# Reshaping an antibody interface on a Sinorhizobium DUF6950 protein

The surface this antibody covered was made largely of loops, with a few strands and the edge of a helix. It mixed prolines and other nonpolar side chains with serines, threonines and arginines. It belonged to a DUF6950 family protein from Sinorhizobium, of which the sequence below may be a single domain. All structures and binding effects here are computational predictions, with no experimental measurement behind them.

Target: MRETLAQFIAANSAMPWTPGGAVDCCLALAEWAIWLGYPDPAAHLRGAYEPGQGQLDILARYGGALPLVASCAAAIGGRPVAVPEIGNIGVVGSARNPLRQFGVIHDGHSWLTRTPTGWTTVSAKALGIWKI

Starting antibody Fv: VH: QVQLQHSGGGLEQPGGSLRISCAASGFDFDNAQMSWVRQAPGKGLQWVSTIKPRTGITHYADSVRGRFTVSRDTSKNMVYLQMNSLRVEDTALYYCVKEDVVDDFWGQGTLVTVSS VL: DIQMTQSPATLSVSPGETVTLSCRASQSLYDYLAWYRHKAGQAPMILVSGGNLLDSGAPARFSGSGYGTEFTLTITSLQSEDFAVYYCLQYLEFPYTFGQGTKVEVK

A model of the two together, with the target as the first chain:
């Protein structure tokens, strides 16, 4: 798991940041699932929104990143867990503000999120964690 | 409730050293990103340094790199800024800032004055 | 380093007016831009961040707009506490950089 996650992070960091297309902080979780051999759980989201306001509108439509990631995780047989392990996907952020929720992957020590410049550590309350 | 309490400010001479401190409570300190931001008299805000949660990776503004060191003591919930080789242009009100992807919180600041 | 340029430098207005402040970045920030209000004697207050999202503690009269290199902050119906200095901050990459500030003062 540790070596395969590191290879994914390196390869995915080289992909262009394209919210609603190839990579954003939530679509990067779908890319991780594809890397692990799952069918694309976010196929229905690609091309469905534009960067910026379009991204916010799609989050508002689904009620935030948490229900969106939860539905995608369920579609590939992901299981909710309470304690994160390396390779688990998650959502961190505000339970009260659904537009301030972010997709993350656990590296065994920290939550990582995808930004325009690559992957970085991030801290916030974990709202959901799934093993895939 | 998030609280950030400053200490350690004061007057120093150019070339001197000073350590300023920020005591944190009301949040998970180990998982917080902490930053220092300063404002010199009559000037705008300037980011000074950041220490990342868990990894402890540090970043610095060019104007302070090699002279200032940010650190934390998780057992005491403290963030420090060690300021060496002080210059007059380091005179400023220094803010401690707690960040996450949801919100930020600012301390009240501590004044550092560097003059002959 | 990403350079941030704010305009205007100073804006003289009356209470109740609507104003728009501008921030320009030297390269795309995507939506990694925040706006702060800074009154003398107080810590800066975050107003808007992360794709023009209003902070939960910020008054509803504030709204952000922009993506990439051009961003604006609009203040509708200025209140007495809004006569302050406003800063934009890029937090896409280190070193984080503030704009030089826009002073909003009473006419």
């Amino acid at each position: 798991m540790r070596e395969t996650l590191a290879q994914f992070i390196a390869a995915n960091s080289a992909m262009p940041w394209t919210p609603g297309g190839a990579v954003d902080c939530c679509l990067a979780l779908a890319e991780w699932a594809i890397w692990l051999g799952y069918p694309d759980p976010a196929a229905h989201l690609r091309g469905a929104y534009e960067p910026g306001q379009g991204q916010l509108d799609i989050l508002a439509r689904y009620g935030g990143a948490l229900p969106l990631v939860a539905s995608c995780a369920a579609a590939i047989g992901g299981r909710p867990v309470a304690v994160p392990e390396i390779g688990n996907i998650g959502v961190v952020g505000s339970a009260r503000n659904p537009l301030r929720q972010f997709g993350v992957i656990h590296d065994g020590h920290s939550w990582l999120t995808r930004t325009p410049t690559g992957w970085t550590t991030v801290s916030a309350k974990a709202l959901g964690i799934w093993k895939i | 409730q998030v609280q950030l309490q400053h200490s350690g400010g004061g007057l120093e001479q150019p070339g001197g050293s000073l350590r300023i401190s920020c005591a944190a409570s009301g949040f998970d300190f180990d998982n917080a990103q902490m930053s220092w931001v300063r404002q010199a008299p009559g000037k705008g805000l300037q980011w000074v340094s950041t220490i990342k949660p868990r990894t402890g990776i540090t970043h610095y503004a060019d104007s302070v790199r090699g002279r200032f060191t940010v650190s934390r003591d998780t057992s005491k919930n403290m963030v420090y800024l060690q300021m060496n080789s002080l210059r007059v242009e380091d005179t400023a009100l220094y803010y401690c800032v707690k960040e996450d992807v949801v919100d930020d919180f600012w301390g009240q600041g501590t004044l550092v004055t560097v003059s002959s | 380093d990403i350079q941030m340029t704010q305009s205007p430098a100073t804006l003289s207005v009356s209470p109740g007016e609507t104003v728009t402040l501008s921030c320009r970045a030297s390269q795309s920030l995507y939506d990694y831009l925040a706006w702060y209000r800074h009154k003398a004697g107080q810590a800066p207050m975050i107003l808007v961040s992360g794709g023009n999202l209003l902070d939960s503690g910020a008054p509803a009269r504030f709204s952000g707009s922009g993506y990439g290199t051009e961003f604006t902050l609009t203040i509708t119906s200025l209140q007495s506490e809004d006569f302050a200095v406003y800063y934009c901050l890029q937090y896409l990459e280190f070193p984080y950089t503030f704009g030089q500030g826009t002073k909003v003062e009473v006419k």

Residues are numbered sequentially along each chain, without an antibody numbering scheme. At the start, heavy-chain V101 and V102 of CDR-H3 rested on target G93, S94, F102 and V122. Light-chain Y30, Y32 and L92 surrounded target P116, while light-chain L53 lay against target L56, L99 and R100. Each round was built on and compared with the template, meaning the best design so far.

## Round 1: light-chain Y32→K

With light-chain Y32→K in CDR-L1, predicted binding was weaker. The tyrosine had covered target T115 and P116, whereas lysine reached only P116. A flexible, charged chain probably made a poorer partner for this patch than a flat ring.

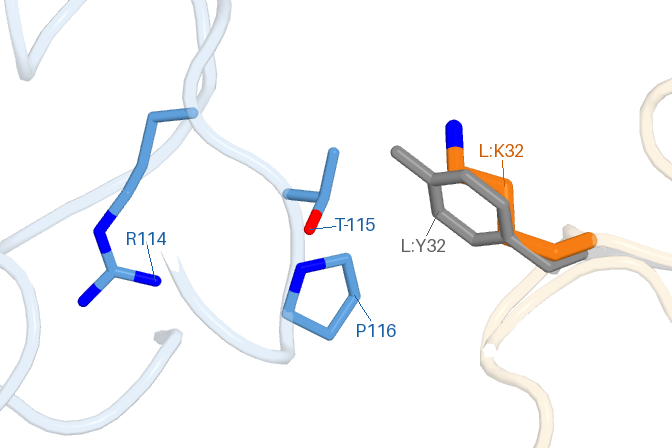
Light-chain Y32→K beside target R114, T115 and P116, with the old side chain gray, the new one orange and target residues blue. The close-ups each come from a single predicted structure, whose polar contacts are dashed; only those that persist from model to model count as bonds in the text.

## Round 2: heavy-chain D100→N and light-chain Y32→R/L53→K

Combining heavy-chain D100→N with light-chain Y32→R/L53→K made predicted binding much weaker. The complex could not be placed reliably, so its contacts were unknown. Positive charges had replaced the ring beside target P116 and the leucine beside target L99 and R100. Either was a plausible mismatch, but the CDR-H3 substitution could also have been responsible.

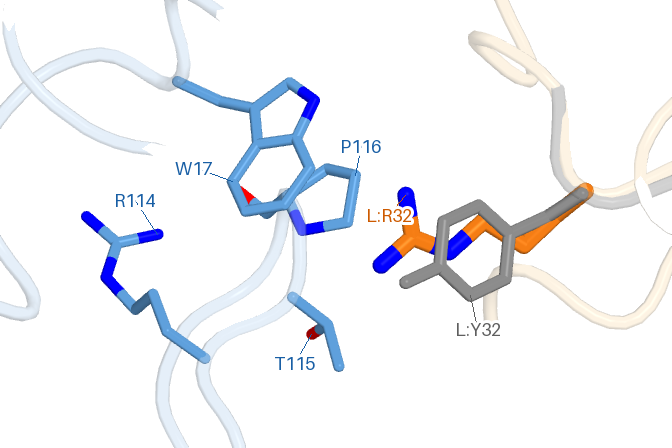
Light-chain Y32→R, overlaid on the template's pose, with target W17, R114, T115 and P116.

## Round 3: heavy-chain P53→N/R54→L/D100→F

Heavy-chain P53→N/R54→L/D100→F gave far weaker predicted binding and no dependable model of the complex. In the template, CDR-H2 residue R54 had leaned on target H109, while heavy-chain P53 and D100 only grazed the region around target S123. Removing two charges and a rigid proline together left the cause unresolved.

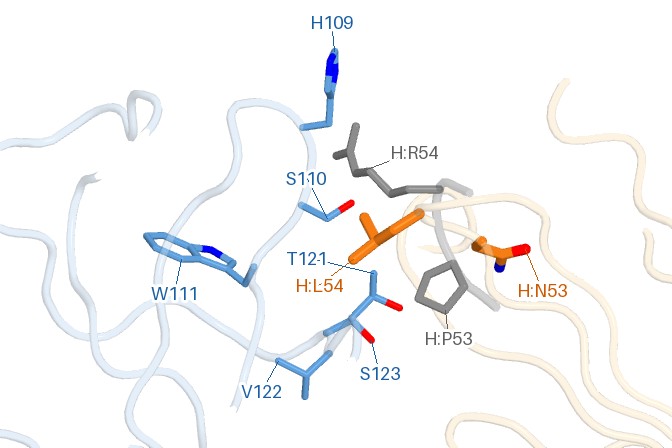
Heavy-chain P53→N/R54→L, overlaid on the template's pose, near target H109 to W111 and T121 to S123.

## Round 4: heavy-chain D100→T

On its own, heavy-chain D100→T left predicted binding much weaker, with the antibody's position uncertain. The aspartate had merely brushed target S123, which could not explain so large an effect. It may have helped shape CDR-H3 in a way that neutral, branched threonine could not.

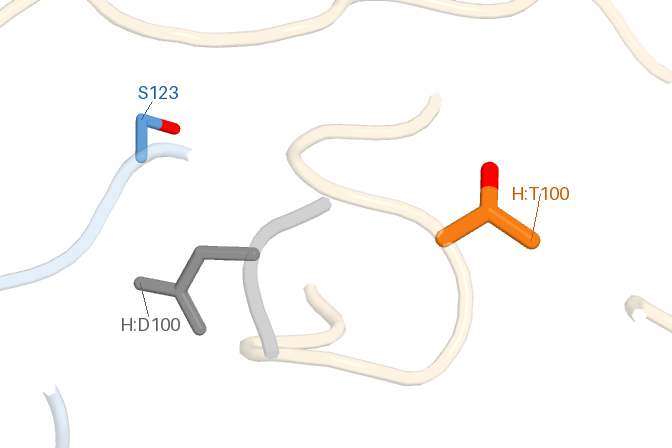
Heavy-chain D100→T, overlaid on the template's pose, beside target S123.

## Round 5: heavy-chain V102→I and light-chain Y32→F

When heavy-chain V102→I was paired with light-chain Y32→F, predicted binding became far weaker. Isoleucine still met target G93 and S94, and phenylalanine still covered target T115 and P116. Heavy-chain V101 even gained a backbone-to-backbone hydrogen bond with target S123. These contacts did not account for the result.

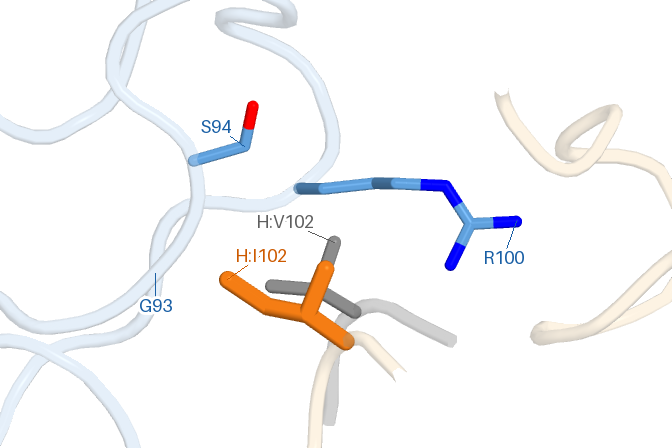
Heavy-chain V102→I near target G93, S94 and R100.

## Round 6: light-chain Y32→F/L92→Q

For light-chain Y32→F/L92→Q, predicted binding was much weaker, and no trustworthy arrangement emerged. L92 of CDR-L3 had rested against target P116 and T117. Polar glutamine may have suited that spot poorly, although its effect was not separated from that of the phenylalanine.

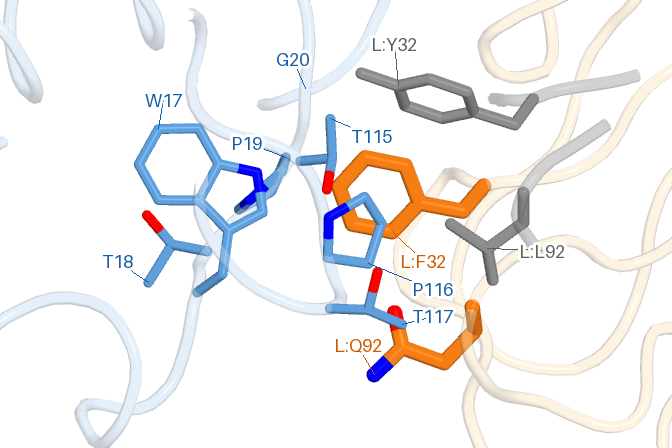
Light-chain Y32→F/L92→Q with target W17 to G20, T115, P116 and T117.

## Round 7: heavy-chain D100→Q

Heavy-chain D100→Q made predicted binding far weaker and left the docking unresolved. Glutamine can form hydrogen bonds, but it is longer than aspartate and uncharged. Together with the threonine result, this suggested that polarity alone was not enough beside target S123.

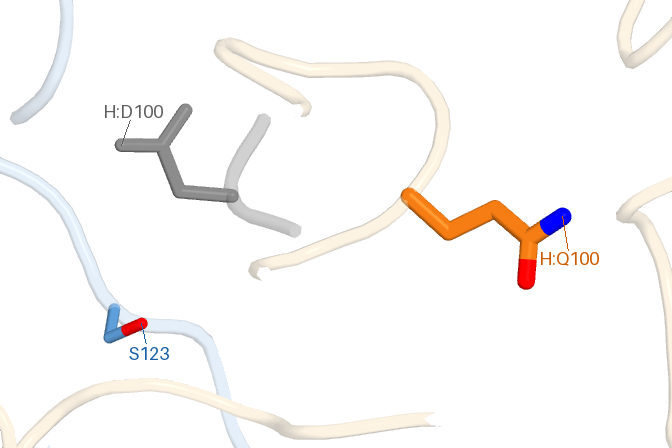
Heavy-chain D100→Q, overlaid on the template's pose, beside target S123.

## Round 8: heavy-chain P53→G/V101→I and light-chain L53→F

With heavy-chain P53→G/V101→I and light-chain L53→F, predicted binding was stronger, and all three substitutions entered the template.

Heavy-chain V101 had touched target F102 and V122. Isoleucine met target F102 and T113, and its backbone formed a hydrogen bond to target R100. Neighbouring heavy-chain V102 shifted from target G93 to target F102. In CDR-L2, phenylalanine kept the leucine's contacts with target L56, L99 and R100 and added N97, though the backbone hydrogen bond from that position to R100 disappeared. The heavy-chain glycine made no lasting contact.

The larger nonpolar side chains may have filled the interface better, but no substitution was tested alone.

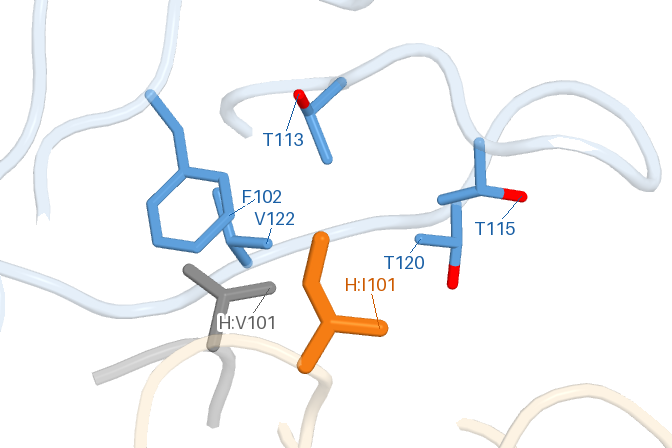
Heavy-chain V101→I, with the previous binder overlaid on the new pose, among target F102, T113, T115, T120 and V122.

## Round 9: heavy-chain D104→E

Heavy-chain D104→E in CDR-H3 yielded stronger predicted binding and was carried forward. The aspartate had scarcely reached target R96, whereas the glutamate's backbone formed a hydrogen bond to it. Heavy-chain R54 also gained a hydrogen bond to target S110. Since the charge was unchanged and the bond to R96 came from the backbone, the longer side chain probably acted indirectly, by adjusting how the loop sat.

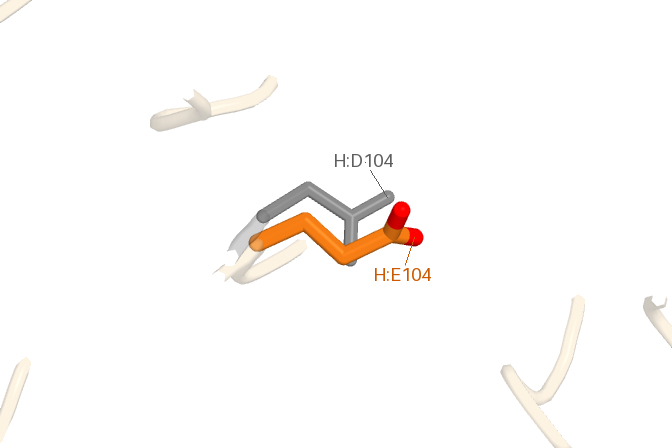
Heavy-chain D104→E, with no target residue close enough to be drawn.

## Round 10: heavy-chain K98→T/I101→Y and light-chain L54→N

After heavy-chain K98→T/I101→Y and light-chain L54→N, predicted binding was much weaker. Tyrosine covered target F102, T113 and V122, as isoleucine did in this template, but lacked its backbone hydrogen bond to target R100. The threonine lost a marginal contact with target S123, and the asparagine lost a backbone hydrogen bond to target N97.

Heavy-chain D100 also let go of target V122 and the S123 backbone. New hydrogen bonds, from heavy-chain K52 to target T120 and from the heavy-chain V102 backbone to target R100, evidently did not compensate. The pattern suggested a displaced CDR-H3.

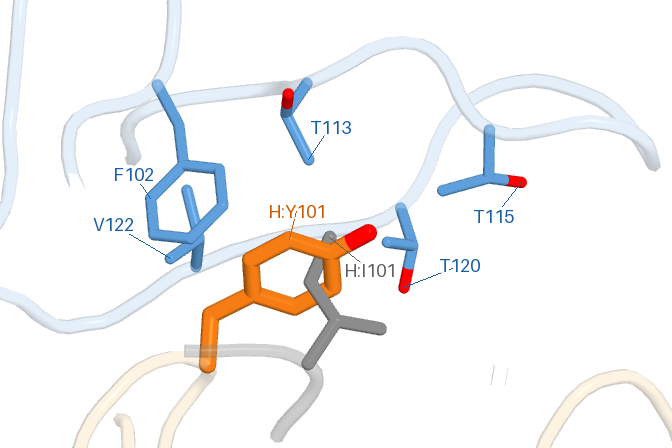
Heavy-chain I101→Y among target F102, T113, T115, T120 and V122.

## Round 11: heavy-chain G53→P and light-chain Y32→F

Heavy-chain G53→P together with light-chain Y32→F made predicted binding stronger, and this became the template. The restored proline nestled against target T121, where glycine had offered no stable contact, and it may have stiffened CDR-H2. Phenylalanine covered target T115 and P116 just as tyrosine had. Heavy-chain R54 lost a salt bridge to target D107.

The same phenylalanine had appeared in rounds 5 and 6 with much weaker predicted binding. Its hydroxyl-free ring was thus acceptable in this setting, but not shown to be the source of the gain.

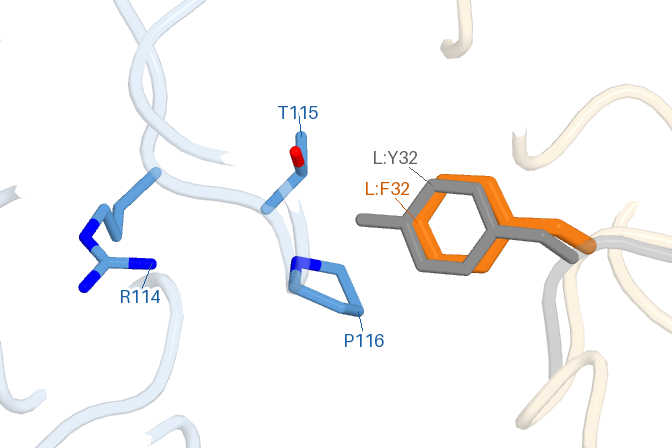
Light-chain Y32→F beside target R114, T115 and P116.

## Round 12: heavy-chain D100→T/V102→Y and light-chain G50→S

The variant with heavy-chain D100→T/V102→Y and light-chain G50→S had far weaker predicted binding and no reliable orientation. In the template, heavy-chain V102 fitted among target S94, F102, V122 and A124, where tyrosine may have been too bulky. Light-chain G50 only skimmed target R100. Losing heavy-chain D100, by now hydrogen-bonded to the target S123 backbone, might have sufficed, given round 4.

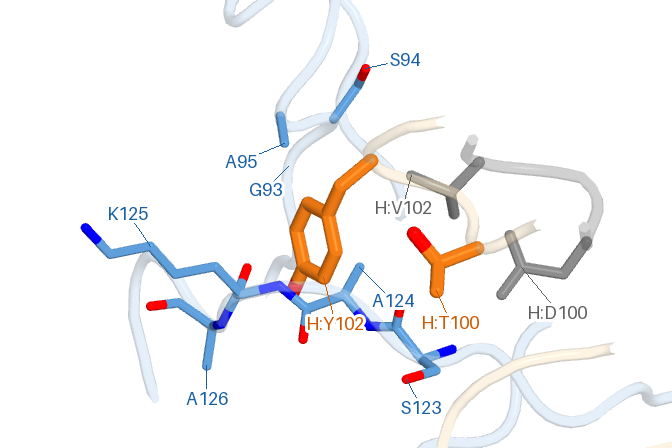
Heavy-chain D100→T/V102→Y, overlaid on the template's pose, with target G93 to A95 and S123 to A126.

## Round 13: heavy-chain R54→Q/D100→Y

With heavy-chain R54→Q/D100→Y, predicted binding again became much weaker. Arginine had lain against target H109 and hydrogen-bonded to S110, but the shorter glutamine hardly reached them. Tyrosine kept none of the aspartate's hold on target V122 and S123. Heavy-chain N31 also lost its hydrogen bonds to target H109 and S110, while light-chain S56 picked up target N97. This edge of the heavy chain appeared to loosen as a whole.

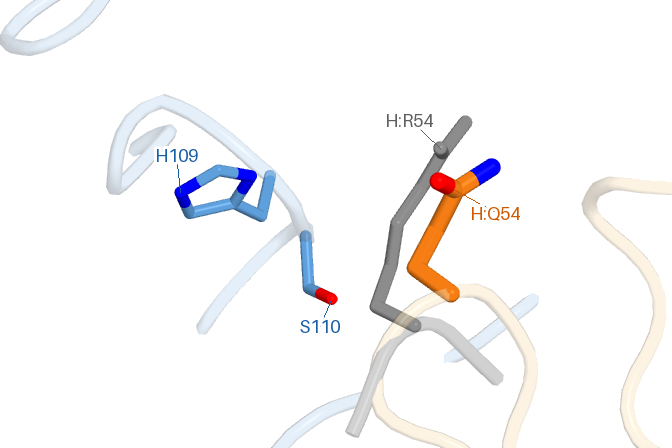
Heavy-chain R54→Q, with the previous binder overlaid on the new pose, beside target H109 and S110.

## Round 14: light-chain G50→V/F53→Y/L92→R

Light-chain G50→V/F53→Y/L92→R resulted in far weaker predicted binding, and the complex could not be modelled with confidence. Valine added bulk near target R100, tyrosine added a hydroxyl to the ring beside target L99, and arginine replaced a nonpolar partner of target P116. Any of these could have disturbed the fit.

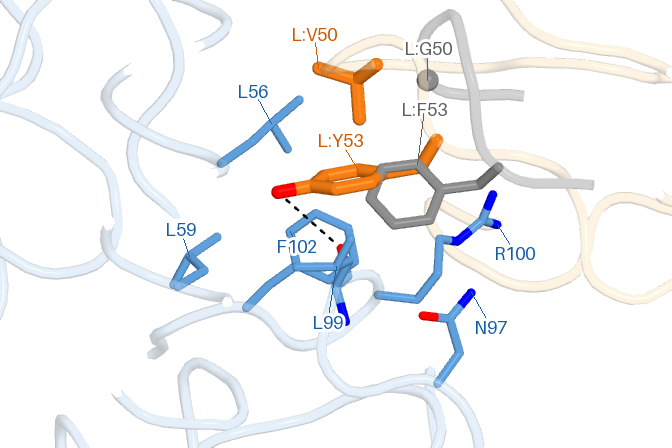
Light-chain G50→V/F53→Y with target L56, L59, N97, L99, R100 and F102.

## Round 15: heavy-chain P53→L and light-chain S49→G/F53→Y

Heavy-chain P53→L combined with light-chain S49→G/F53→Y left predicted binding much weaker. Leucine lost the proline's contact with target T121, and glycine lost the framework serine's faint contact with target R100. Tyrosine stayed on target L99 and R100 but traded N97 for L56.

Heavy-chain N31 again detached from target H109 and S110, although heavy-chain R54, D100 and V102 gained contacts with target S110, S123 and G93, respectively. A change in CDR-H2 shape was one possible cause.

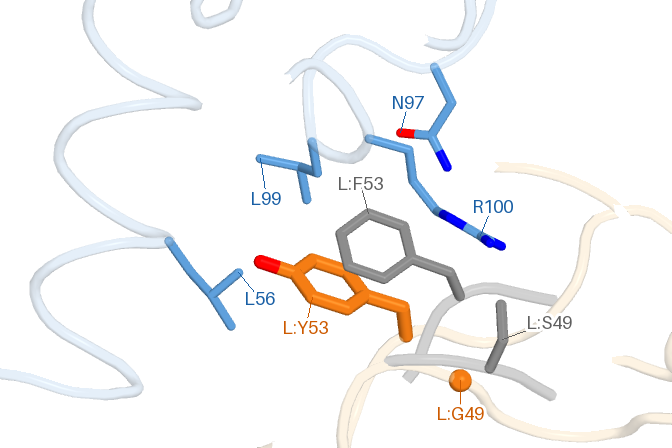
Light-chain S49→G/F53→Y near target L56, N97, L99 and R100.

## Round 16: light-chain Y30→T

Light-chain Y30→T gave weaker predicted binding. The CDR-L1 tyrosine had rested against target W17 and P116. Threonine gave up that packing and formed a hydrogen bond to the backbone of target P19, which apparently could not replace a broad aromatic face.

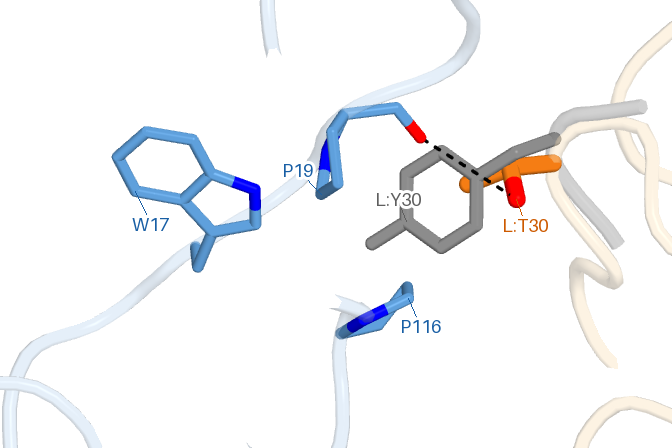
Light-chain Y30→T with target W17, P19 and P116.

## The resulting antibody

The best design was the template from round 11, with far stronger predicted binding than the start and a confidently modelled interface. It carried heavy-chain V101→I/D104→E and light-chain Y32→F/L53→F, with heavy-chain position 53 back at proline.

Final antibody Fv: VH: QVQLQHSGGGLEQPGGSLRISCAASGFDFDNAQMSWVRQAPGKGLQWVSTIKPRTGITHYADSVRGRFTVSRDTSKNMVYLQMNSLRVEDTALYYCVKEDIVDEFWGQGTLVTVSS VL: DIQMTQSPATLSVSPGETVTLSCRASQSLYDFLAWYRHKAGQAPMILVSGGNFLDSGAPARFSGSGYGTEFTLTITSLQSEDFAVYYCLQYLEFPYTFGQGTKVEVK

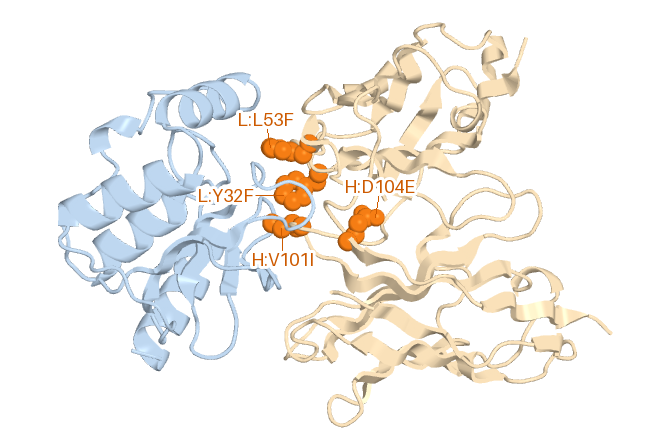
The whole final complex, with the target pale blue, the binder pale orange and side chains that differ from the start as orange spheres.

## What this target wants from a binder

At the centre, the predictions favored compact, branched nonpolar side chains: heavy-chain I101 against target F102, T113, T115 and V122, and heavy-chain V102 against target S94, F102, V122 and A124. Beside them, they favored aspartate at heavy-chain 100, bonded to the target S123 backbone. Every variant that replaced it had much weaker predicted binding.

Around target P116, they favored rings at light-chain 30 and 32 and leucine at 92. Phenylalanine at light-chain 53 suited target N97, L99 and R100, though that evidence came from combined substitutions.

Polar contacts completed the modelled interface. Heavy-chain N31 and R54 held target H109 and S110, with heavy-chain P53 on target T121. Target R96 formed a salt bridge with light-chain D55 and a hydrogen bond with the backbone of heavy-chain 104, where glutamate was preferred to aspartate.

The clearest things to avoid were replacing heavy-chain D100 and exchanging the CDR-L1 rings for small polar or positively charged side chains. Tyrosine at heavy-chain 101 or 102 or at light-chain 53 appeared only in unfavorable combinations, so the predictions argued against it less firmly.